Nanobody design against head decoration protein

The target was a head decoration protein from Rhodospirillales: MLDVQTYDPNELFTGSFPRHTQPMTIAAGQTLAALSVLGRETDTGALKLSDAGAADGSETPVAILLAATDTTGGAAQAPVYLAGCFNPELLVFGPGHDAATVKAAFLGTPMFLRAPL

The starting nanobody, numbered sequentially along its chain, was: QVQLQESGGGLVQPGGSLRLSCAASGTSSLLLYMGWYRQAPGKERELVASITDDGNTTYAESVEGRFTISRDNVKNTLYLQMNSLKPEDTAMYYCRDEIRDSWGQGTQVTVSS

Predicted starting complex, target first:
């Protein structure tokens, strides 16, 4: 197993809902595994690992990171999923989040979680 | 295991063009996020361009407007069209599967008069 925190793309999607990716700013100081569940800082628009205990807006999950990303050297652009149907067993959750809390946060958005059959 | 093989490099004069190809084989698996990187002698490998499966692209500032990344999902092939080449574009060019962290063996591009 590589230290890069990779996943098998064939296991990621559990439904046919169309995917949408977008490059977005990842906040400085992050060390993020692939498929980290991200929230958005209200003041800056930057994304970081969603911590349910945060108070800067990033406590609310909004996106899923495509590949491992390290911003300890400064904020950087990285592609994220903003739409799709994903296998929650592969996701990397921040503190206070799990499949149930993230699924609830995604209600009303084009982001869906569905366990594999 | 995905296997990546680059081709299309060569010697070209400044202002010229080349088209690099990266053929993926060994699996029919999804290629969700692919990139072209380059490494000049004595320098670190740097990202040149990337593309996601839904077609979202990024480019290094030094190549934007001159290079175009594209993909052919039927042939399972990644391309880099390089126009208006400059001597500083001289490097070994690699394709990478960003998800599987797999690299090709590279193809040399040399831009000199």
């Amino acid at each position: 197993m590589l230290d890069v925190q990779t996943y098998d793309p064939n296991e990621l999607f559990t439904g046919s809902f169309p995917r949408h990716t977008q490059p977005m700013t990842i906040a400085a100081g992050q060390t993020l595994a692939a498929l980290s569940v991200l929230g958005r800082e209200t003041d800056t628009g930057a994304l970081k690992l969603s911590d349910a205990g945060a108070a800067d807006g990033s406590e609310t999950p909004v996106a899923i990171l495509l590949a491992a990303t390290d911003t300890t050297g400064g904020a950087a652009q990285a592609p994220v999923y903003l739409a799709g149907c994903f296998n929650p067993e592969l996701l990397v959750f921040g503190p206070g989040h799990d499949a149930a809390t993230v699924k609830a946060a995604f209600l009303g958005t084009p982001m869906f979680l569905r366990a594999p059959l | 295991q995905v296997q990546l093989q680059e081709s299309g490099g060569g010697l070209v004069q400044p202002g010229g063009s080349l088209r690099l190809s990266c053929a993926a084989s060994g699996t029919s698996s999804l290629l969700l996020y692919m990139g072209w990187y380059r490494q000049a002698p004595g320098k670190e490998r740097e990202l040149v361009a990337s593309i996601t499966d839904d077609g979202n692209t990024t480019y290094a500032e030094s190549v934007e407007g001159r290079f175009t990344i594209s993909r052919d999902n039927v042939k399972n092939t990644l391309y880099l069209q390089m126009n208006s080449l400059k001597p500083e574009d001289t490097a070994m060019y690699y394709c990478r599967d960003e998800i599987r962290d797999s690299w090709g063996q590279g193809t040399q591009v040399t831009v000199s008069s």

Binding was never measured, and every structure and outcome described here came from a computational model.

1. The first mutant was I99V, in CDR3 of the nanobody, where Ile99 lay against Tyr7 of the target. The substitution was predicted to be neutral. Valine, shorter by one carbon, gave up the Tyr7 contact and only grazed target Ala34, Leu66 and Ala67. The contact with Tyr7 therefore seemed to be worth little. The starting design remained the running best.

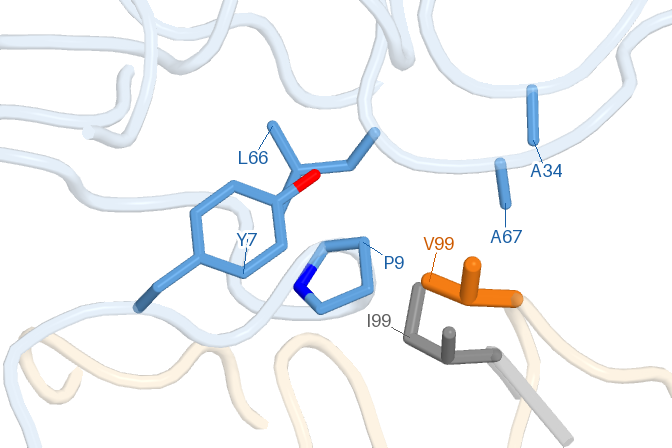
I99V near Tyr7, Pro9, Ala34, Leu66 and Ala67, with the old side chain in gray, the new one in orange and the target's residues in blue. Dashes in these pictures mark polar contacts in a single prediction; some don't hold up in repeat predictions, and the text doesn't count them.

2. D54I altered CDR2. The nanobody's Asp54 rested against target His20 and Thr21 and formed hydrogen bonds with both the side chain and the backbone of Thr21. Predicted affinity was much lower, and the mutant was set aside. The model could not place it on the target with confidence, so no new contacts could be described. An isoleucine side chain cannot form hydrogen bonds, which probably made it a poor partner for the polar groups along this target strand.

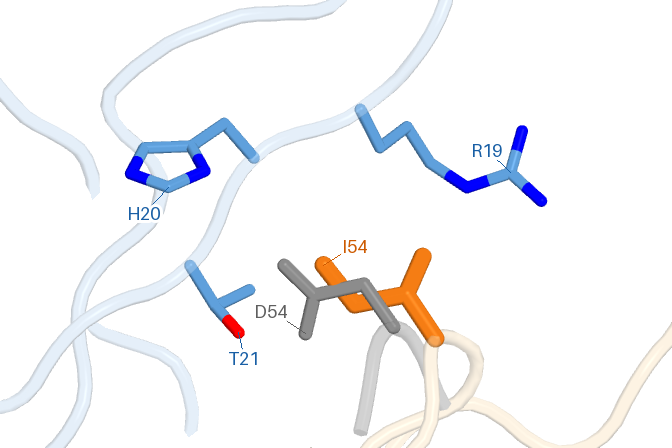
D54I beside target Arg19, His20 and Thr21.

3. D54G removed the side chain from the same aspartate, the partner of target His20 and Thr21. Computed binding went down sharply, again with no reliable bound structure, and Asp54 stayed. Glycine adds no bulk, so crowding by isoleucine could not account for both results. More likely the aspartate supplied something that the interface needed, although the added flexibility of glycine may also have loosened the loop.

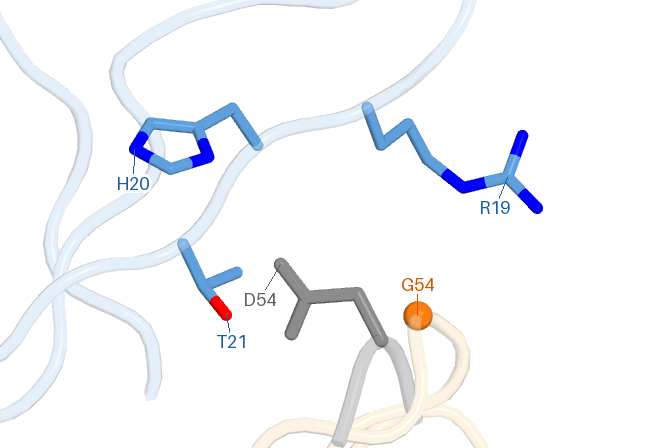
D54G with Arg19, His20 and Thr21 of the target.

4. I99E+D101T made two substitutions in CDR3. Ile99 had been in contact with target Tyr7, while Asp101 had only brushed target Val4. The pair was computed to be strongly unfavorable and was dropped. No dependable pose emerged. Because valine had been tolerated at position 99, one possibility was that a charged glutamate suited the largely nonpolar surroundings poorly. The substitution at 101 was never tested alone, however, and could equally have contributed.

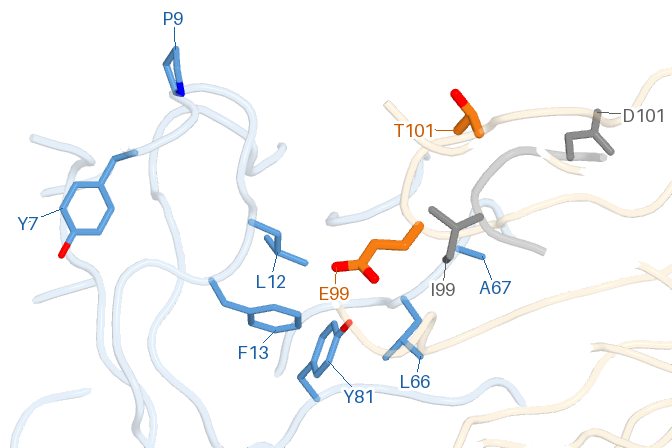
I99E+D101T near target Tyr7, Pro9, Leu12, Phe13, Leu66, Ala67 and Tyr81.

5. S29N+D53W combined a substitution in CDR1 with one in CDR2. The nanobody's Ser29 was hydrogen bonded to target Asn10, and its Asp53 formed a salt bridge with target Arg19. This mutant was predicted to be highly deleterious, leaving the running best unchanged. Its position on the target was uncertain. Replacing a small anion with a large neutral ring system rules out the salt bridge, which offered a plausible explanation, but that effect could not be separated from the change at 29.

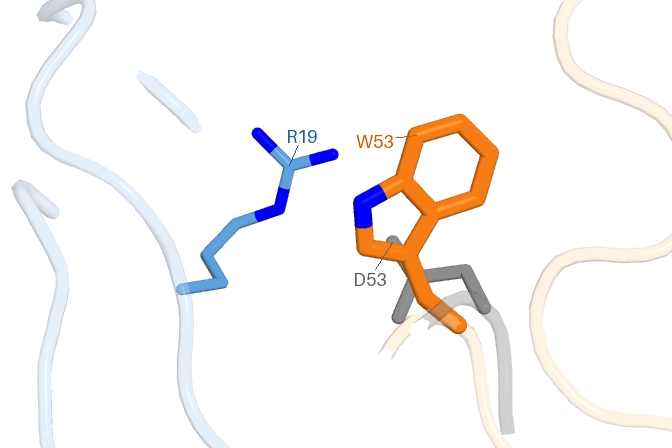
D53W beside target Arg19, with the mutant superimposed on the earlier design's pose.

6. R100L replaced a CDR3 arginine that leaned on Pro9 of the target. Predicted affinity was essentially unchanged, and the substitution was not retained. Leu100 made no consistent contact with the target, while elsewhere the nanobody's Asp53 came to touch target Tyr81. Either the arginine contributed little or the new contact made up for it. Its long side chain and positive charge both appeared dispensable in this design.

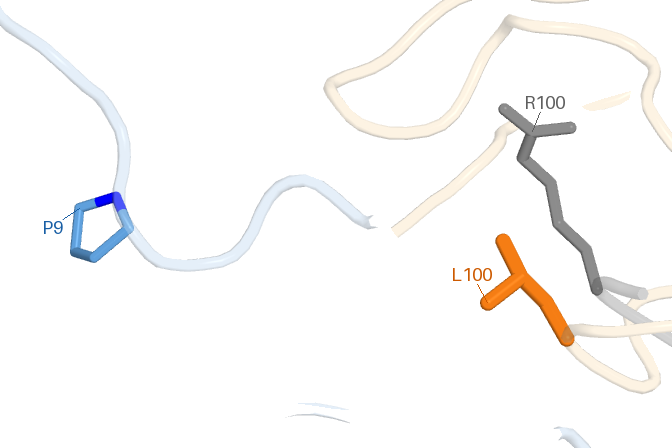
R100L next to target Pro9.

7. N56Y changed a CDR2 asparagine that was hydrogen bonded to the backbone of target Thr21. Computed binding went down, so Asn56 was kept. The tyrosine lay against target Pro23 instead, the nanobody shifted on the target, and its Ser29 gained a hydrogen bond to target Glu11. Aromatic rings often sit well against proline, but here the new contacts apparently did not repay the loss of a short polar side chain that could reach the strand's backbone.

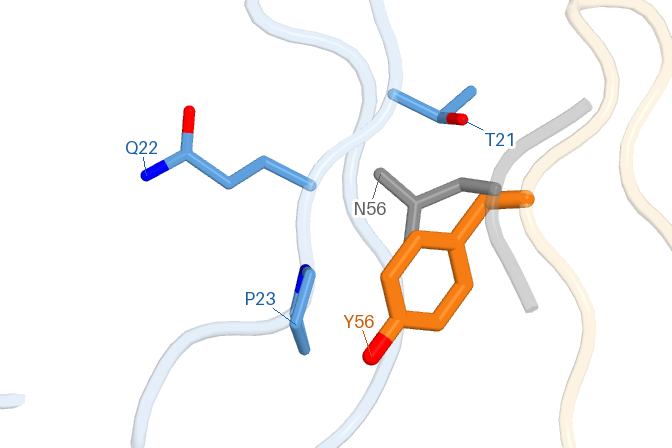
N56Y along target Thr21, Gln22 and Pro23.

8. N56I+T58Y placed both of its substitutions in CDR2. Asn56 held the hydrogen bond to the backbone of target Thr21, whereas Thr58 had no regular partner on the target. Predicted affinity was far lower, and neither substitution was carried forward. The complex could not be modelled with confidence. Loss of the asparagine's hydrogen bond would be consistent with mutant 7, though the larger drop might also have reflected the branched isoleucine or the bulky tyrosine at 58.

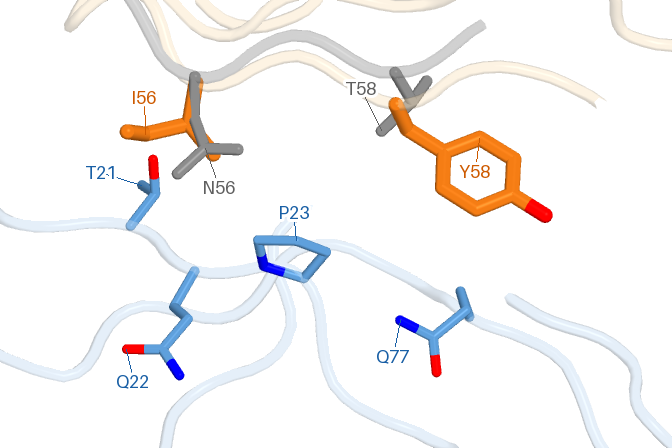
N56I+T58Y near target Thr21, Gln22, Pro23 and Gln77.

9. L30D+I99V paired a CDR1 substitution with the valine from mutant 1. Leu30 had rested on target Pro9 and Phe13, with its backbone hydrogen bonded to target Asn10, and Ile99 had touched target Tyr7. The combination was predicted to be beneficial and became the running best. The nanobody settled into a shifted pose in which Val99 met target Leu35 and Leu66, and Asp53 met target Tyr81. Asp30 itself had no lasting contact. Since I99V alone had been neutral, the gain appeared to require L30D, by itself or together with the valine. Giving up the leucine's contacts may have freed the nanobody to find a better seat, but the contacts of Asp30 offered no direct explanation.

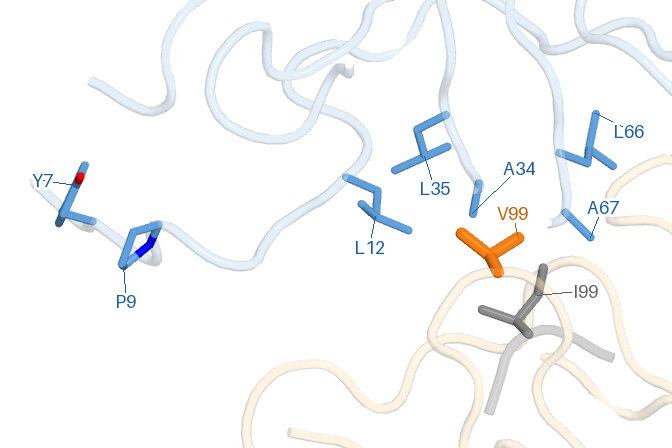
I99V in mutant 9, among target Tyr7, Pro9, Leu12, Ala34, Leu35, Leu66 and Ala67.

10. L32Y was made in CDR1 of the running best, where Leu32 contacted target Phe13. Computed binding went up, and Tyr32 was carried forward along with Asp30 and Val99. The tyrosine kept the Phe13 contact, extended it to target Leu12 and formed a hydrogen bond with the Leu12 backbone. The nanobody's Asp54 also gained a hydrogen bond to target His20. Tyrosine combines a broad ring with a polar tip, which probably suited a spot where hydrophobic side chains lay beside an accessible stretch of backbone.

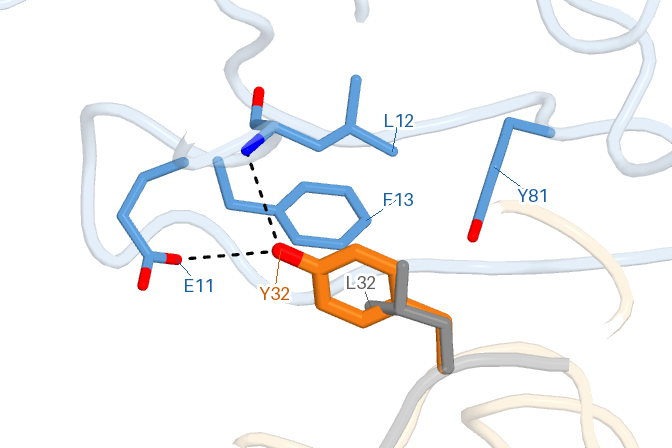
L32Y with target Glu11, Leu12, Phe13 and Tyr81.

11. Y32F took away only the hydroxyl of Tyr32, the residue that lay against target Leu12 and Phe13 and bonded to the Leu12 backbone. It was computed to be very unfavorable, and the tyrosine stayed. Phe32 still touched both hydrophobic residues but lacked the hydrogen bond. A new bond between the nanobody's Ser28 and target Asp8 did not compensate. This closely matched comparison suggested that the hydroxyl was central to the value of Tyr32, and that an aromatic ring was not enough.

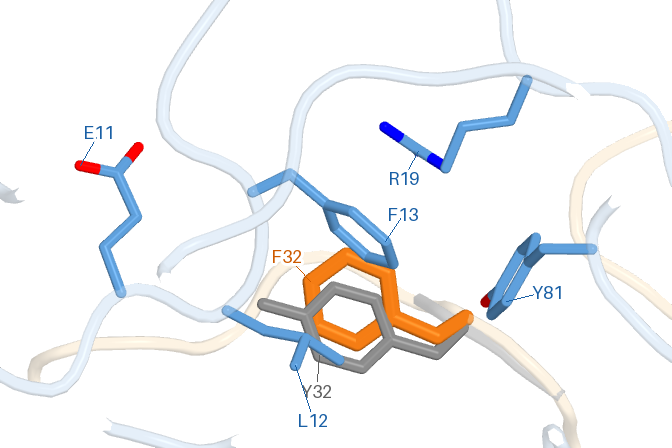
Y32F with target Glu11, Leu12, Phe13, Arg19 and Tyr81.

12. D54L returned to CDR2, where Asp54 was now hydrogen bonded to target His20 as well as to the side chain and backbone of target Thr21. Predicted affinity was far lower than for the running best, which was retained. The model found no convincing placement for the mutant. Leucine branches at the same carbon as aspartate and has a broadly similar outline, so the result pointed to a need for the carboxylate's chemistry more than its shape.

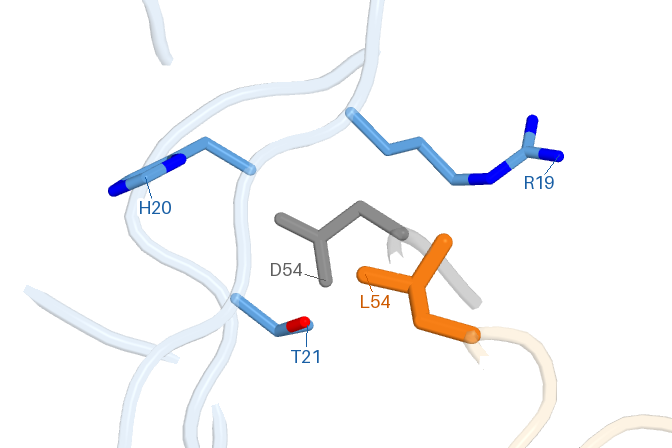
D54L beside target Arg19, His20 and Thr21.

13. D54N exchanged the same carboxylate, with its bonds to target His20 and Thr21, for an amide. The substitution was predicted to be strongly deleterious and was not kept. Asn54 still lay against both residues and preserved the hydrogen bonds to Thr21, but the bond to His20 was gone, as was the one from the nanobody's Asn56 to the Thr21 backbone. These changes seemed modest for so large an effect. Isoleucine, glycine, leucine and asparagine all lack a negative charge, so the charge itself may have mattered, perhaps because target Arg19 and His20 were close by.

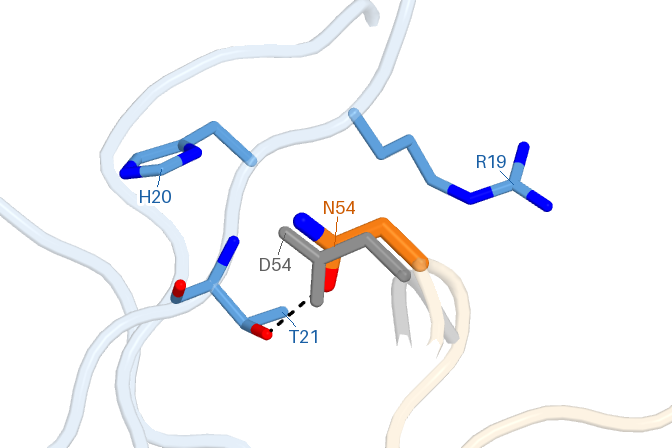
D54N next to Arg19, His20 and Thr21 of the target.

14. Y33R replaced the CDR1 tyrosine that covered target Leu66, Ala67 and Pro79. Computed binding went down steeply, and Tyr33 was retained. No trustworthy pose was obtained. Those target residues form a nonpolar patch, where a flat ring can bury surface effectively. A flexible, charged arginine would be expected to fit less well and to pay a price for leaving water.

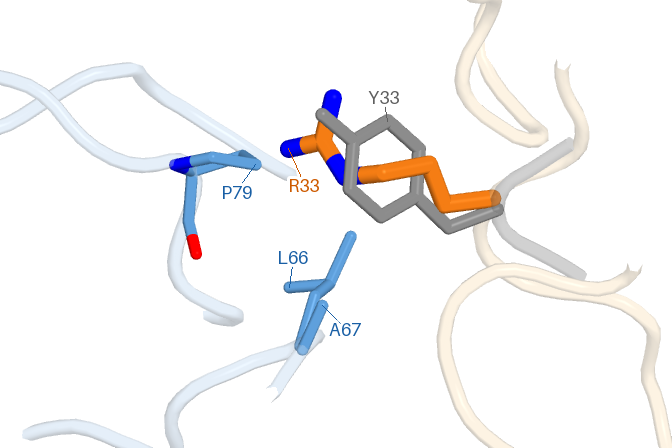
Y33R near target Leu66, Ala67 and Pro79, with the mutant overlaid on the earlier design's pose.

15. L31F+Y32N changed neighboring residues in CDR1. Leu31 had only marginal contact with target Arg19, while Tyr32 sat against target Leu12 and Phe13 and bonded to the Leu12 backbone. The pair was computed to be unfavorable and was discarded. Phe31 remained just as marginal, and Asn32 touched Leu12 and Phe13 without making the hydrogen bond. Elsewhere, the nanobody's Asp53 drew closer to target Arg19, and its Val99 and Arg100 reached target Leu12. Asparagine was probably too short to stand in for the tyrosine hydroxyl. The added contacts may explain why the drop was smaller than with Y32F, although the two substitutions could not be assessed separately.

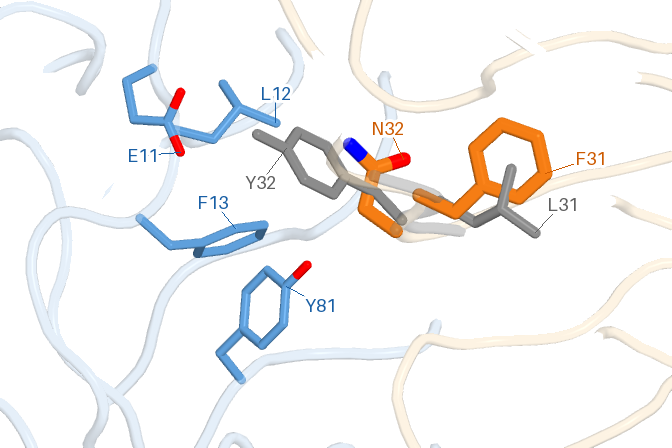
L31F+Y32N near target Glu11, Leu12, Phe13 and Tyr81.

16. S28L replaced a CDR1 serine that, in the running best, was hydrogen bonded to target Glu11. Predicted affinity was lower, so the serine stayed. Leu28 touched target Asp8, Asn10 and Glu11 but formed no hydrogen bond. It reached more residues than the serine had, yet all were polar or charged. Covering such groups without offering them a bonding partner was the likely cost.

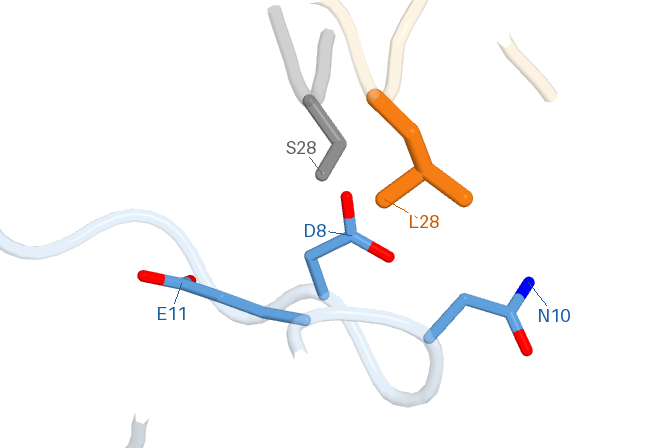
S28L beside target Asp8, Asn10 and Glu11.

17. D30I revisited the CDR1 aspartate introduced in mutant 9, whose negative charge now lay close to that of target Glu11. The substitution was predicted to be beneficial, and this mutant became the running best. Ile30 rested against Glu11, and the nanobody's Asp53 gained contact with target Phe13. Its Thr52 lost contact with target Pro79, and Asp54 lost the hydrogen bond to target His20, which suggested that this bond was not essential. Relief of charge repulsion was the simplest reading of the gain. Unlike the substitution at 28, this one gave up no hydrogen bond to Glu11. Hydrophobicity alone was an unlikely explanation, since the similarly nonpolar Leu30 had been replaced in an earlier improvement, albeit in a different pose.

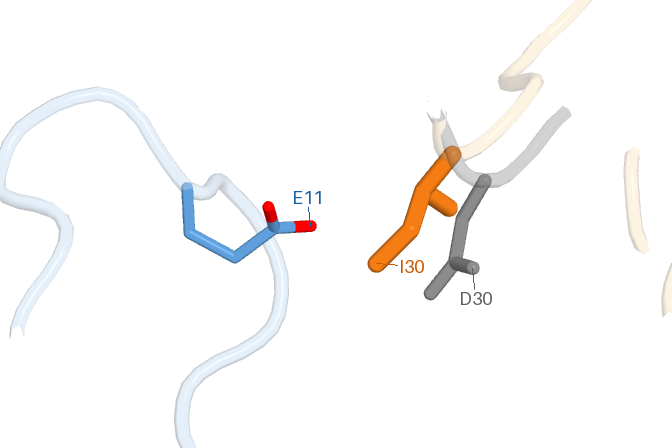
D30I next to target Glu11.

Mutant 17 was the best design overall. It differed from the start by L30I+L32Y+I99V, its predicted affinity was much higher, and its interface was modelled with confidence.

Its sequence was: QVQLQESGGGLVQPGGSLRLSCAASGTSSILYYMGWYRQAPGKERELVASITDDGNTTYAESVEGRFTISRDNVKNTLYLQMNSLKPEDTAMYYCRDEVRDSWGQGTQVTVSS

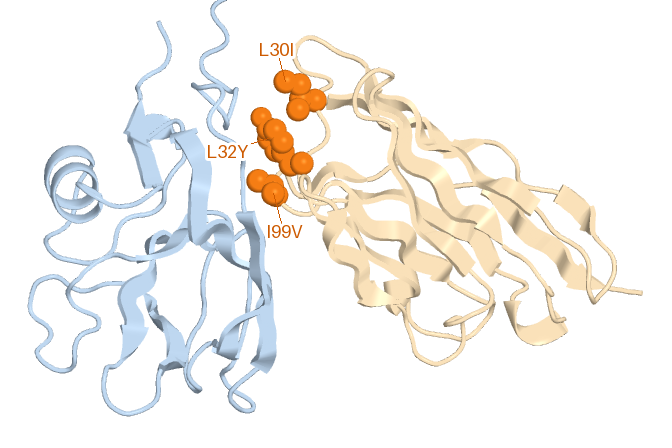
The whole final complex, with the target in pale blue, the nanobody in pale orange and the side chains that differ from the start as orange spheres.

The predictions favored a binder that met the target's Arg19 to Thr21 segment with short polar side chains from CDR2. Asp54 was the most thoroughly tested, and every replacement, even asparagine, was computed to be strongly unfavorable. Thr52 and Asn56 added hydrogen bonds to target Thr21. Asp53 formed the salt bridge with target Arg19 and a hydrogen bond to target Tyr81, although its importance was never tested in isolation.

In CDR1, the predictions favored tyrosine at both 32 and 33. Tyr32 covered target Leu12 and Phe13 and, in the final model, bonded to Glu11 and the Leu12 backbone, while Tyr33 covered the target's Leu66, Ala67 and Pro79 patch. Beside target Glu11, a small hydrogen bond donor was preferred at binder position 28 and an uncharged isoleucine at 30. CDR3 appeared more permissive, with Val99 touching target Leu35 and Arg100 replaceable in the starting design. The model argued against removing the charge at 54 or the hydroxyl at 32, placing bulky side chains at 28 or 56, putting a charge on the nonpolar patch under 33, and leaving an acidic residue next to target Glu11.